The target is a DUF6303 family protein, possibly just one domain of it: MTTYRVVLAQGPRGNWRLFVALPGRVADWPTEEFAGTAIPSVSARAAALGRLGYRLAAGAFWGWDEDSDTAGGVILLAGAEVQPA

Our starting binder is a nanobody, numbered sequentially along its chain: QVQLQESGGGLVQAGGSLRLSCAASGGISSNYLMAWFRQAPGKAREFAAGIFWGTGVGDYEDSVKGRFTISRDNAKNTMYLQMNSLKPEDTAVYYCAAGHAYDVRDSTRPEYYDYWGKGTQVTVSS

A model of the two together, with the target as the first chain:
Amino acid sequence: MTTYRVVLAQGPRGNWRLFVALPGRVADWPTEEFAGTAIPSVSARAAALGRLGYRLAAGAFWGWDEDSDTAGGVILLAGAEVQPA
Amino acid sequence: QVQLQESGGGLVQAGGSLRLSCAASGGISSNYLMAWFRQAPGKAREFAAGIFWGTGVGDYEDSVKGRFTISRDNAKNTMYLQMNSLKPEDTAVYYCAAGHAYDVRDSTRPEYYDYWGKGTQVTVSS
């Protein structure tokens, strides 16, 4: 079963975006925006994935990582493996 | 803070090949889109190729498809552009760029990239 990478990324204003990285143009990647600055719950992420036509791959779970913005602040991100629903 | 340094430019005859490198320091992560832009004298900077660091999936401007190949080496934090079948119209300064995938909604638009190298000259002679 082919799997793809989903990323939940924190934006510069603390807001969150979920996207599925597919072959082809970045502009065509399935994407969901989340309101507010709270970290989206696992169930909210699953619901967003469902609306995009995806689900977590069997046995997959979210892994967290951190990065730096241009001002040296911390940006959080999470990733998981998904497959078409 | 990400710093980008290009290398591998030079003078080459038409039909020849070059391999450009872009070394990233300061922490490129799986959340980055990186790209090569090029700028010929008197012209706007234009997208050539991009890569999503998390998966290695590449994207190409039509005029370079089939001739250029973008890739990355995670262990070295380095992006590459293999340029084959070079033409005089490929002559340009080539810039390495990086931006967070959250921000880069269209890989072809330079305003979405926060970090830029100083550029490396590629000159293709007849």

The site spans several of the target's strands and neighbouring loops. It offers a hydrophobic patch around Phe19, Ala21 and Trp29, basic residues at Arg17 and Arg25, and an acidic stretch around Asp67. All three of the nanobody's CDR loops reach it.

Every structure and outcome here comes from computation, not from an experiment. Each design edits the best binder so far, which we call the baseline.

## Design 1: positions 31 and 107

We change asparagine 31 to serine in CDR1 and serine 107 to tryptophan in CDR3. This variant shows poorer predicted binding. Ser31 trades packing against the target's Leu77 for a hydrogen bond to Asp67, while Trp107 keeps target Val26 and adds Arg25. The binder's Asp62 loses its salt bridge to that arginine. We cannot separate the edits' effects.

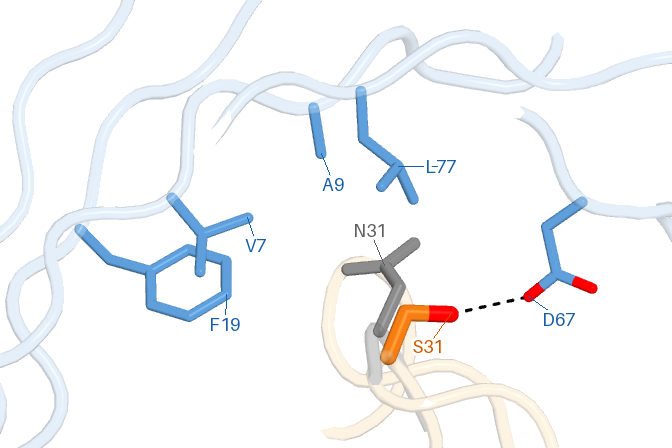
Asparagine 31 to serine near target Asp67 and Leu77, with the old side chain gray, the new one orange and target residues blue. Here and below, any dashes link polar atoms that lie close in one sampled model; the description keeps to bonds found in a majority of the models.

## Design 2: positions 52 and 105

Next come phenylalanine 52 to tyrosine in CDR2 and arginine 105 to isoleucine in CDR3. Together they are predicted to destabilize the complex. Tyr52 keeps the target's hydrophobic patch, but uncharged Ile105 gives up arginine's salt bridge to target Glu33. That is a plausible cost, though the tyrosine may contribute.

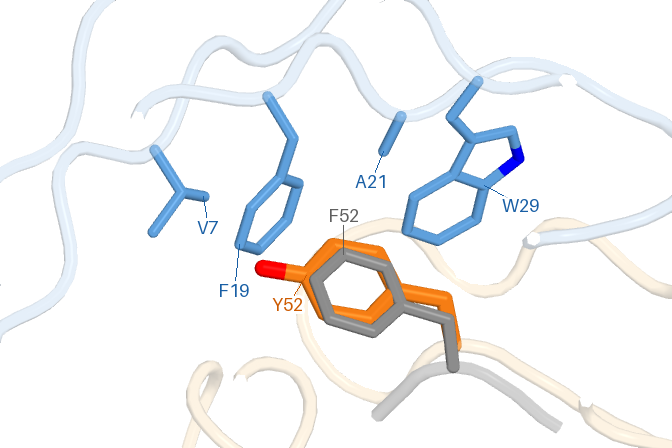
Phenylalanine 52 to tyrosine, with target Phe19, Ala21 and Trp29.

## Design 3: position 115

With tyrosine 115 to lysine, in CDR3, we expect the binder to lose affinity. Both side chains rest against the target's Thr70, but a flexible chain may be a poorer partner than a flat ring. The binder's Asp62 again loses its salt bridge.

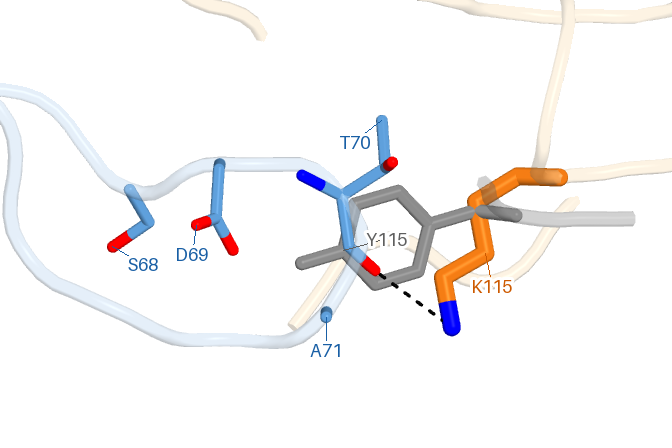
Tyrosine 115 to lysine, beside target Asp69 and Thr70.

## Design 4: position 31

For asparagine 31 to valine, the prediction is a loss of affinity. Valine still meets the target's Leu77, so making this spot more hydrophobic seems to buy nothing. The binder's Tyr102 slips off target Gln10, but the contacts give no clear explanation.

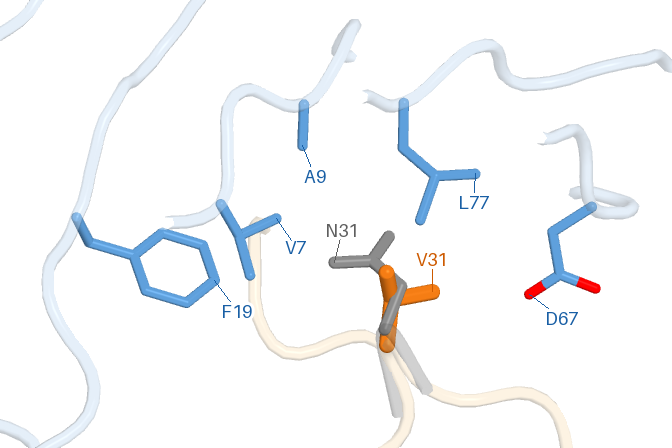
Asparagine 31 to valine, with target Asp67 and Leu77.

## Design 5: positions 103 and 115

Within CDR3, we change aspartate 103 to glutamate and tyrosine 115 to isoleucine. The modelled outcome for engaging the target is a loss. Residue 103 goes from grazing target Pro12 to grazing Arg17, and Ile115 stays against Thr70. Losing the ring may matter, but neither edit is tested alone.

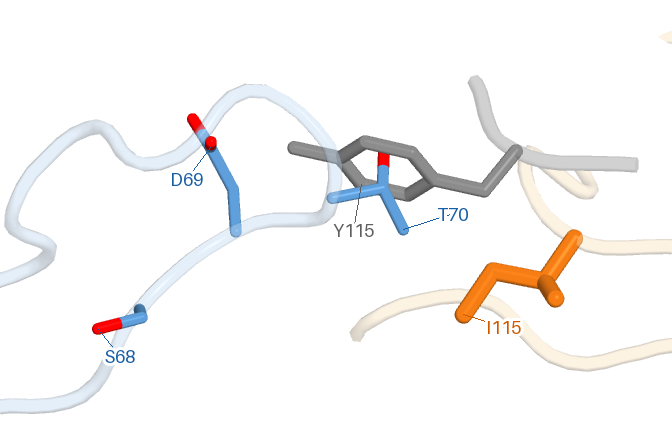
Tyrosine 115 to isoleucine, beside target Ser68, Asp69 and Thr70.

## Design 6: positions 32 and 105

Now take tyrosine 32 to phenylalanine in CDR1, with arginine 105 to lysine. The computed effect on binding, against the baseline, is a reduction. Residue 32 only brushes target Asp67 either way. Lys105 keeps the positive charge but not the bridge to target Glu33, and the binder's Tyr102 loses its hydrogen bond to target Asn15. Charge alone may not replace arginine's reach.

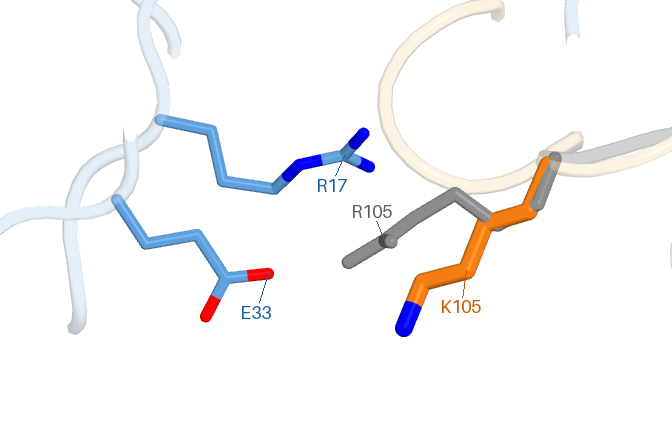
Arginine 105 to lysine, with target Arg17 and Glu33.

## Design 7: position 115

The tyrosine 115 to asparagine variant shows much poorer predicted binding. Tyrosine lay against target Thr70; with asparagine, the binder cannot be placed reliably. Alongside lysine and isoleucine, this suggests that a broad ring suits the position and a short polar group does not.

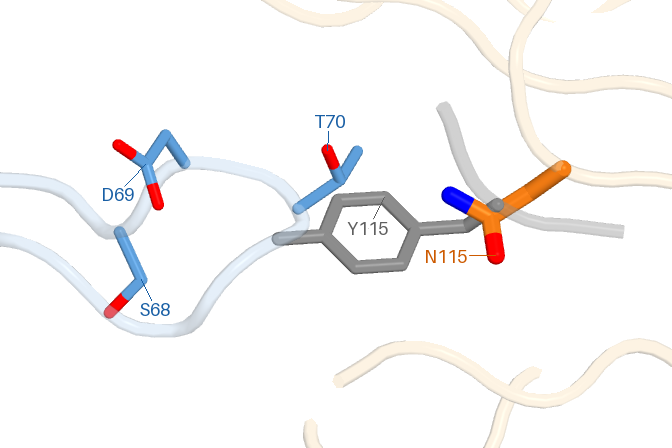
Tyrosine 115 to asparagine, near target Ser68, Asp69 and Thr70.

## Design 8: position 105

Arginine 105 to tyrosine, on its own, is predicted to destabilize the complex. Tyrosine still lies against target Arg17, removes the like-charge pairing there and adds a backbone hydrogen bond with Ala27. Yet the Glu33 salt bridge is gone, as with isoleucine and lysine. That bridge appears worth the nearby repulsion.

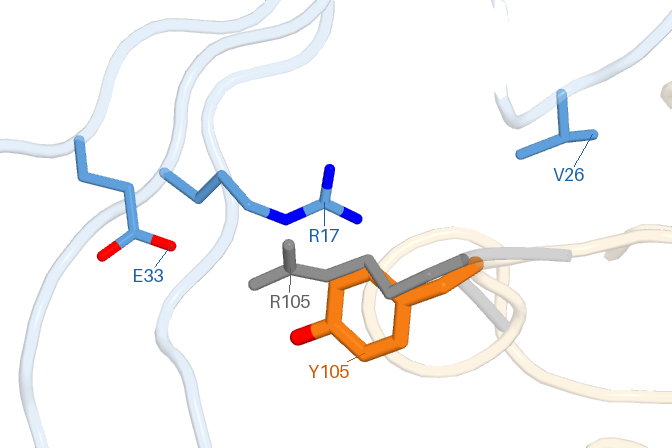
Arginine 105 to tyrosine, with target Arg17, Val26 and Glu33.

## Design 9: position 52

With phenylalanine 52 to asparagine, the binder is expected to lose a great deal of affinity. No trustworthy bound structure emerges. The ring sat against the target's Phe19, Ala21 and Trp29, and a small amide probably cannot cover that greasy surface.

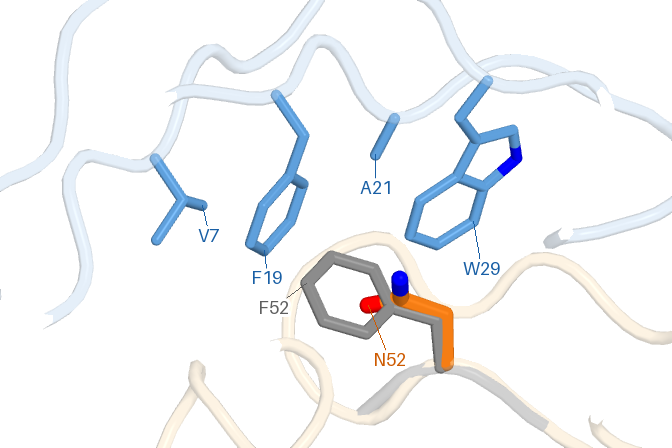
Phenylalanine 52 to asparagine, laid onto the earlier design's pose, with target Phe19, Ala21 and Trp29.

## Design 10: positions 31 and 52

For asparagine 31 to arginine with phenylalanine 52 to glutamate, the prediction is a large loss of affinity. The binding geometry is too uncertain to read contacts from. A charge on the target's hydrophobic patch is probably costly, although arginine in place of the contact with target Leu77 could also hurt.

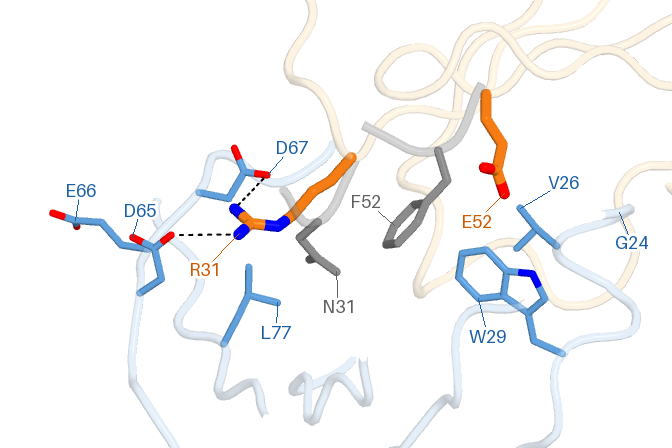
Phenylalanine 52 to glutamate and asparagine 31 to arginine, with target Val26, Trp29, Asp67 and Leu77.

## Design 11: positions 54 and 58

In CDR2, we change glycine 54 to aspartate and glycine 58 to threonine. The modelled outcome for engaging the target is an improvement. Neither glycine had a consistent partner. Now Asp54 forms a salt bridge with target Arg5, and Thr58 makes a backbone-to-backbone hydrogen bond with Gly24. Either could be responsible. The binder's Asp62 bridge disappears here too, so it seems dispensable. Both edits enter the baseline.

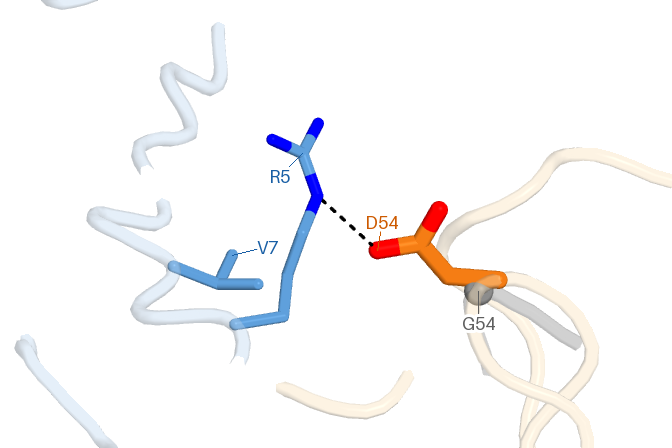
Glycine 54 to aspartate, with target Arg5 and Val7.

## Design 12: position 55

The computed effect of threonine 55 to alanine on binding is an improvement. Alanine keeps threonine's contact with target Arg5, and the binder's Val57 now also reaches target Ala21. Perhaps the smaller side chain lets CDR2 settle closer. We carry this edit forward.

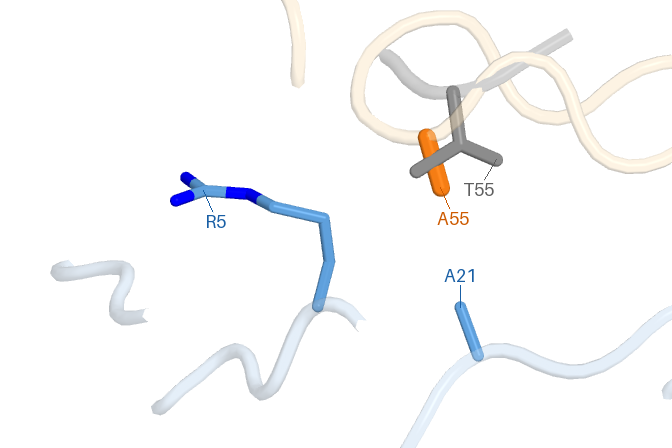
Threonine 55 to alanine, with target Arg5 and Ala21.

## Design 13: position 57

The valine 57 to alanine variant, also in CDR2, shows far poorer predicted binding. Valine nestles against the target's Ala21, Leu22 and Pro23, whereas alanine only skims the last two. Removing the branches probably leaves a hydrophobic gap.

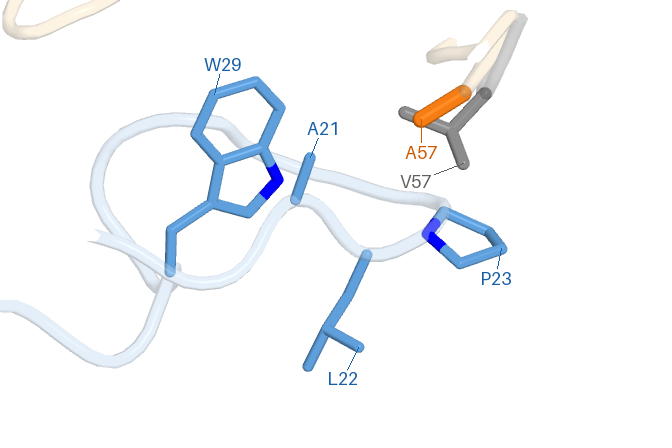
Valine 57 to alanine, with target Ala21, Leu22 and Pro23.

## Design 14: position 33

Leucine 33 to valine, in CDR1, is predicted to destabilize the complex severely. Leucine reaches the target's Val26, but the shorter valine finds no lasting partner. CDR2 contacts shift as well, and the binder's Thr58 loses its bond to target Gly24. Leucine's length seems to help seat the interface.

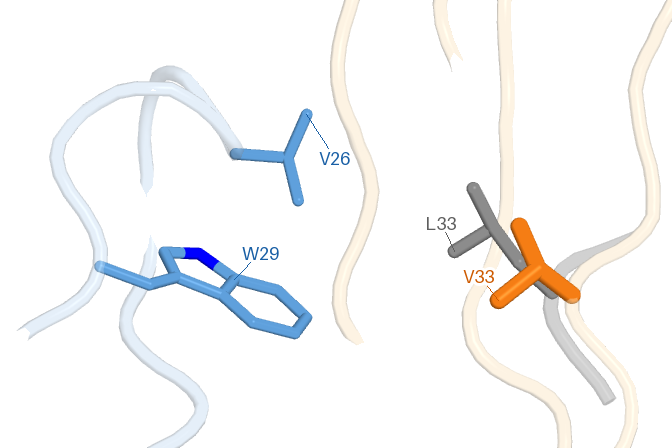
Leucine 33 to valine, with target Val26 and Trp29.

## Design 15: position 57

With valine 57 to isoleucine, we expect the binder to lose much of its affinity. Isoleucine touches the same target residues, but the binder's Thr58 loses target Gly24 and its Thr108 loses target Arg25. Even one extra carbon may push the backbone out of place.

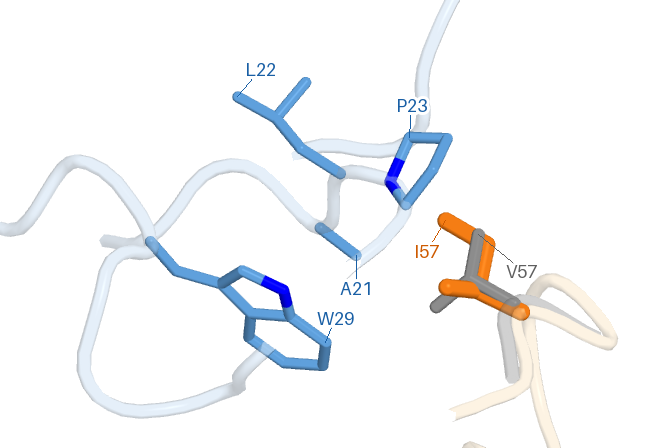
Valine 57 to isoleucine, with target Ala21, Leu22 and Pro23.

## Design 16: position 32

For tyrosine 32 to lysine, the prediction is a gain of affinity. Tyrosine hardly met the target's Asp67, while lysine forms a salt bridge with it. The binder's Ser29 and Asn31 also gain contacts with that aspartate, though its His100 loses a hydrogen bond there. Complementary charge likely explains the gain, and this becomes the baseline.

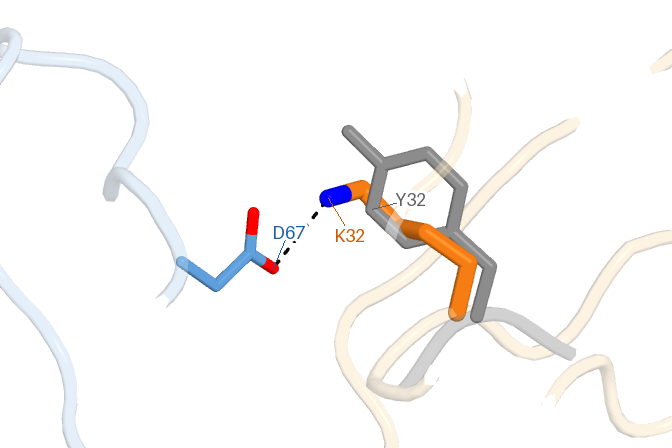
Tyrosine 32 to lysine, with target Asp67.

## Design 17: position 57

For valine 57 to tryptophan, the modelled outcome for engaging the target is a heavy loss. The large ring keeps target Trp29 and reaches Val26, but leaves Ala21, Leu22 and Pro23. The binder's Ser29 also lets go of target Asp67. The bulk seems to displace the binder.

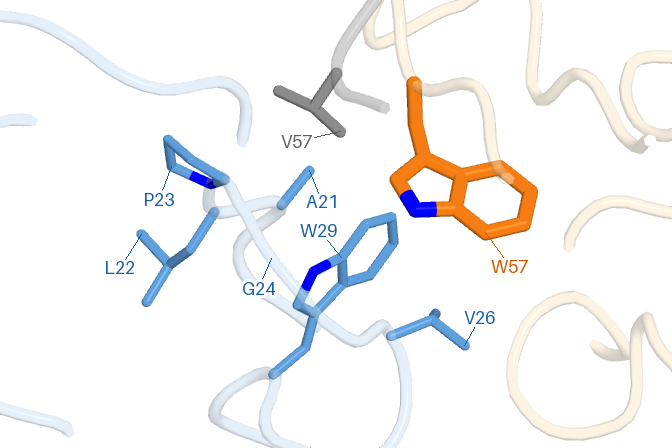
Valine 57 to tryptophan, with target Ala21, Pro23, Val26 and Trp29.

## Design 18: positions 57 and 108

We pair valine 57 to alanine with threonine 108 to glycine in CDR3. The computed effect on binding is a steep reduction, with no dependable bound arrangement. Valine filled a hydrophobic nook and threonine leaned on target Arg25. Alanine alone was already very costly, so we cannot judge the glycine.

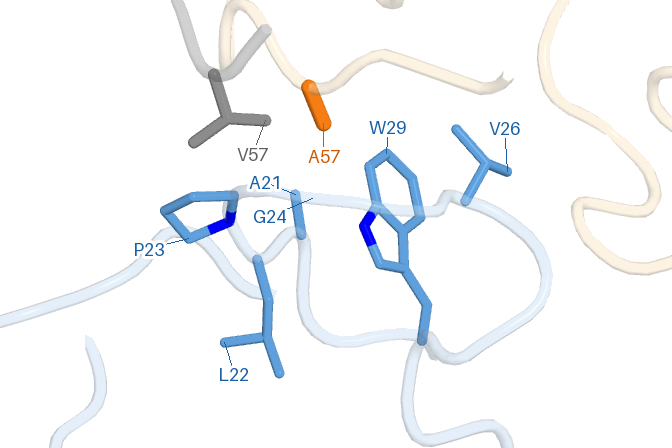
Valine 57 to alanine, with target Ala21, Leu22, Pro23 and Trp29.

## Design 19: position 102

The tyrosine 102 to glutamate variant, in CDR3, shows much poorer predicted binding. Tyrosine lies along the target's hairpin from Ala9 to Arg17 and hydrogen-bonds to Asn15. Glutamate keeps only the Ala9 contact and a backbone hydrogen bond to Arg17. Despite that nearby positive charge, this surface appears to need the ring.

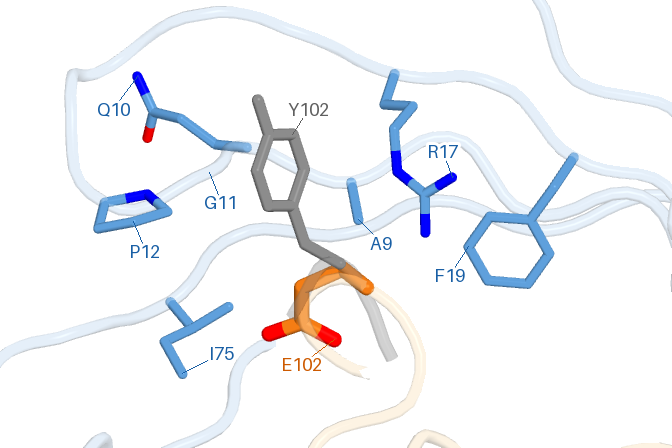
Tyrosine 102 to glutamate, with target Ala9, Gly11, Pro12 and Arg17.

## What this target wants

The best binder is design 16, carrying Lys32, Asp54, Ala55 and Thr58. Its modelled interface is confident, and its predicted binding is far better than at the start.

Here is its sequence: QVQLQESGGGLVQAGGSLRLSCAASGGISSNKLMAWFRQAPGKAREFAAGIFWDAGVTDYEDSVKGRFTISRDNAKNTMYLQMNSLKPEDTAVYYCAAGHAYDVRDSTRPEYYDYWGKGTQVTVSS

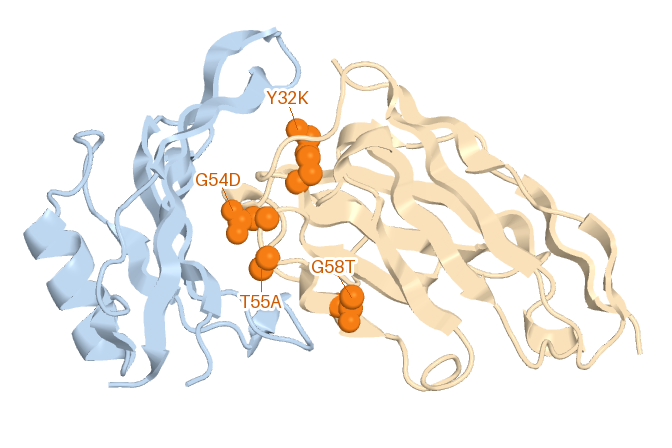
The whole final complex, with the target pale blue, the binder pale orange and side chains that differ from the start as orange spheres.

The predictions favor a closely fitted hydrophobic core. That means the binder's Phe52 on target Phe19, Ala21 and Trp29, its Leu33 reaching target Val26, and valine at 57, where smaller and larger replacements both fare badly. In CDR3 they favor tyrosine at 102 along the target's hairpin and at 115 against its Thr70.

Around that core, they favor matched charges: binder Lys32 with target Asp67, and binder Arg105 with target Glu33. Binder Asp54 facing target Arg5 is favored as a pair with Thr58, alongside a small residue at 55.

On these predictions, avoid replacing the rings at 52, 102 and 115 with polar or charged side chains, shortening Leu33, resizing Val57 or giving up Arg105.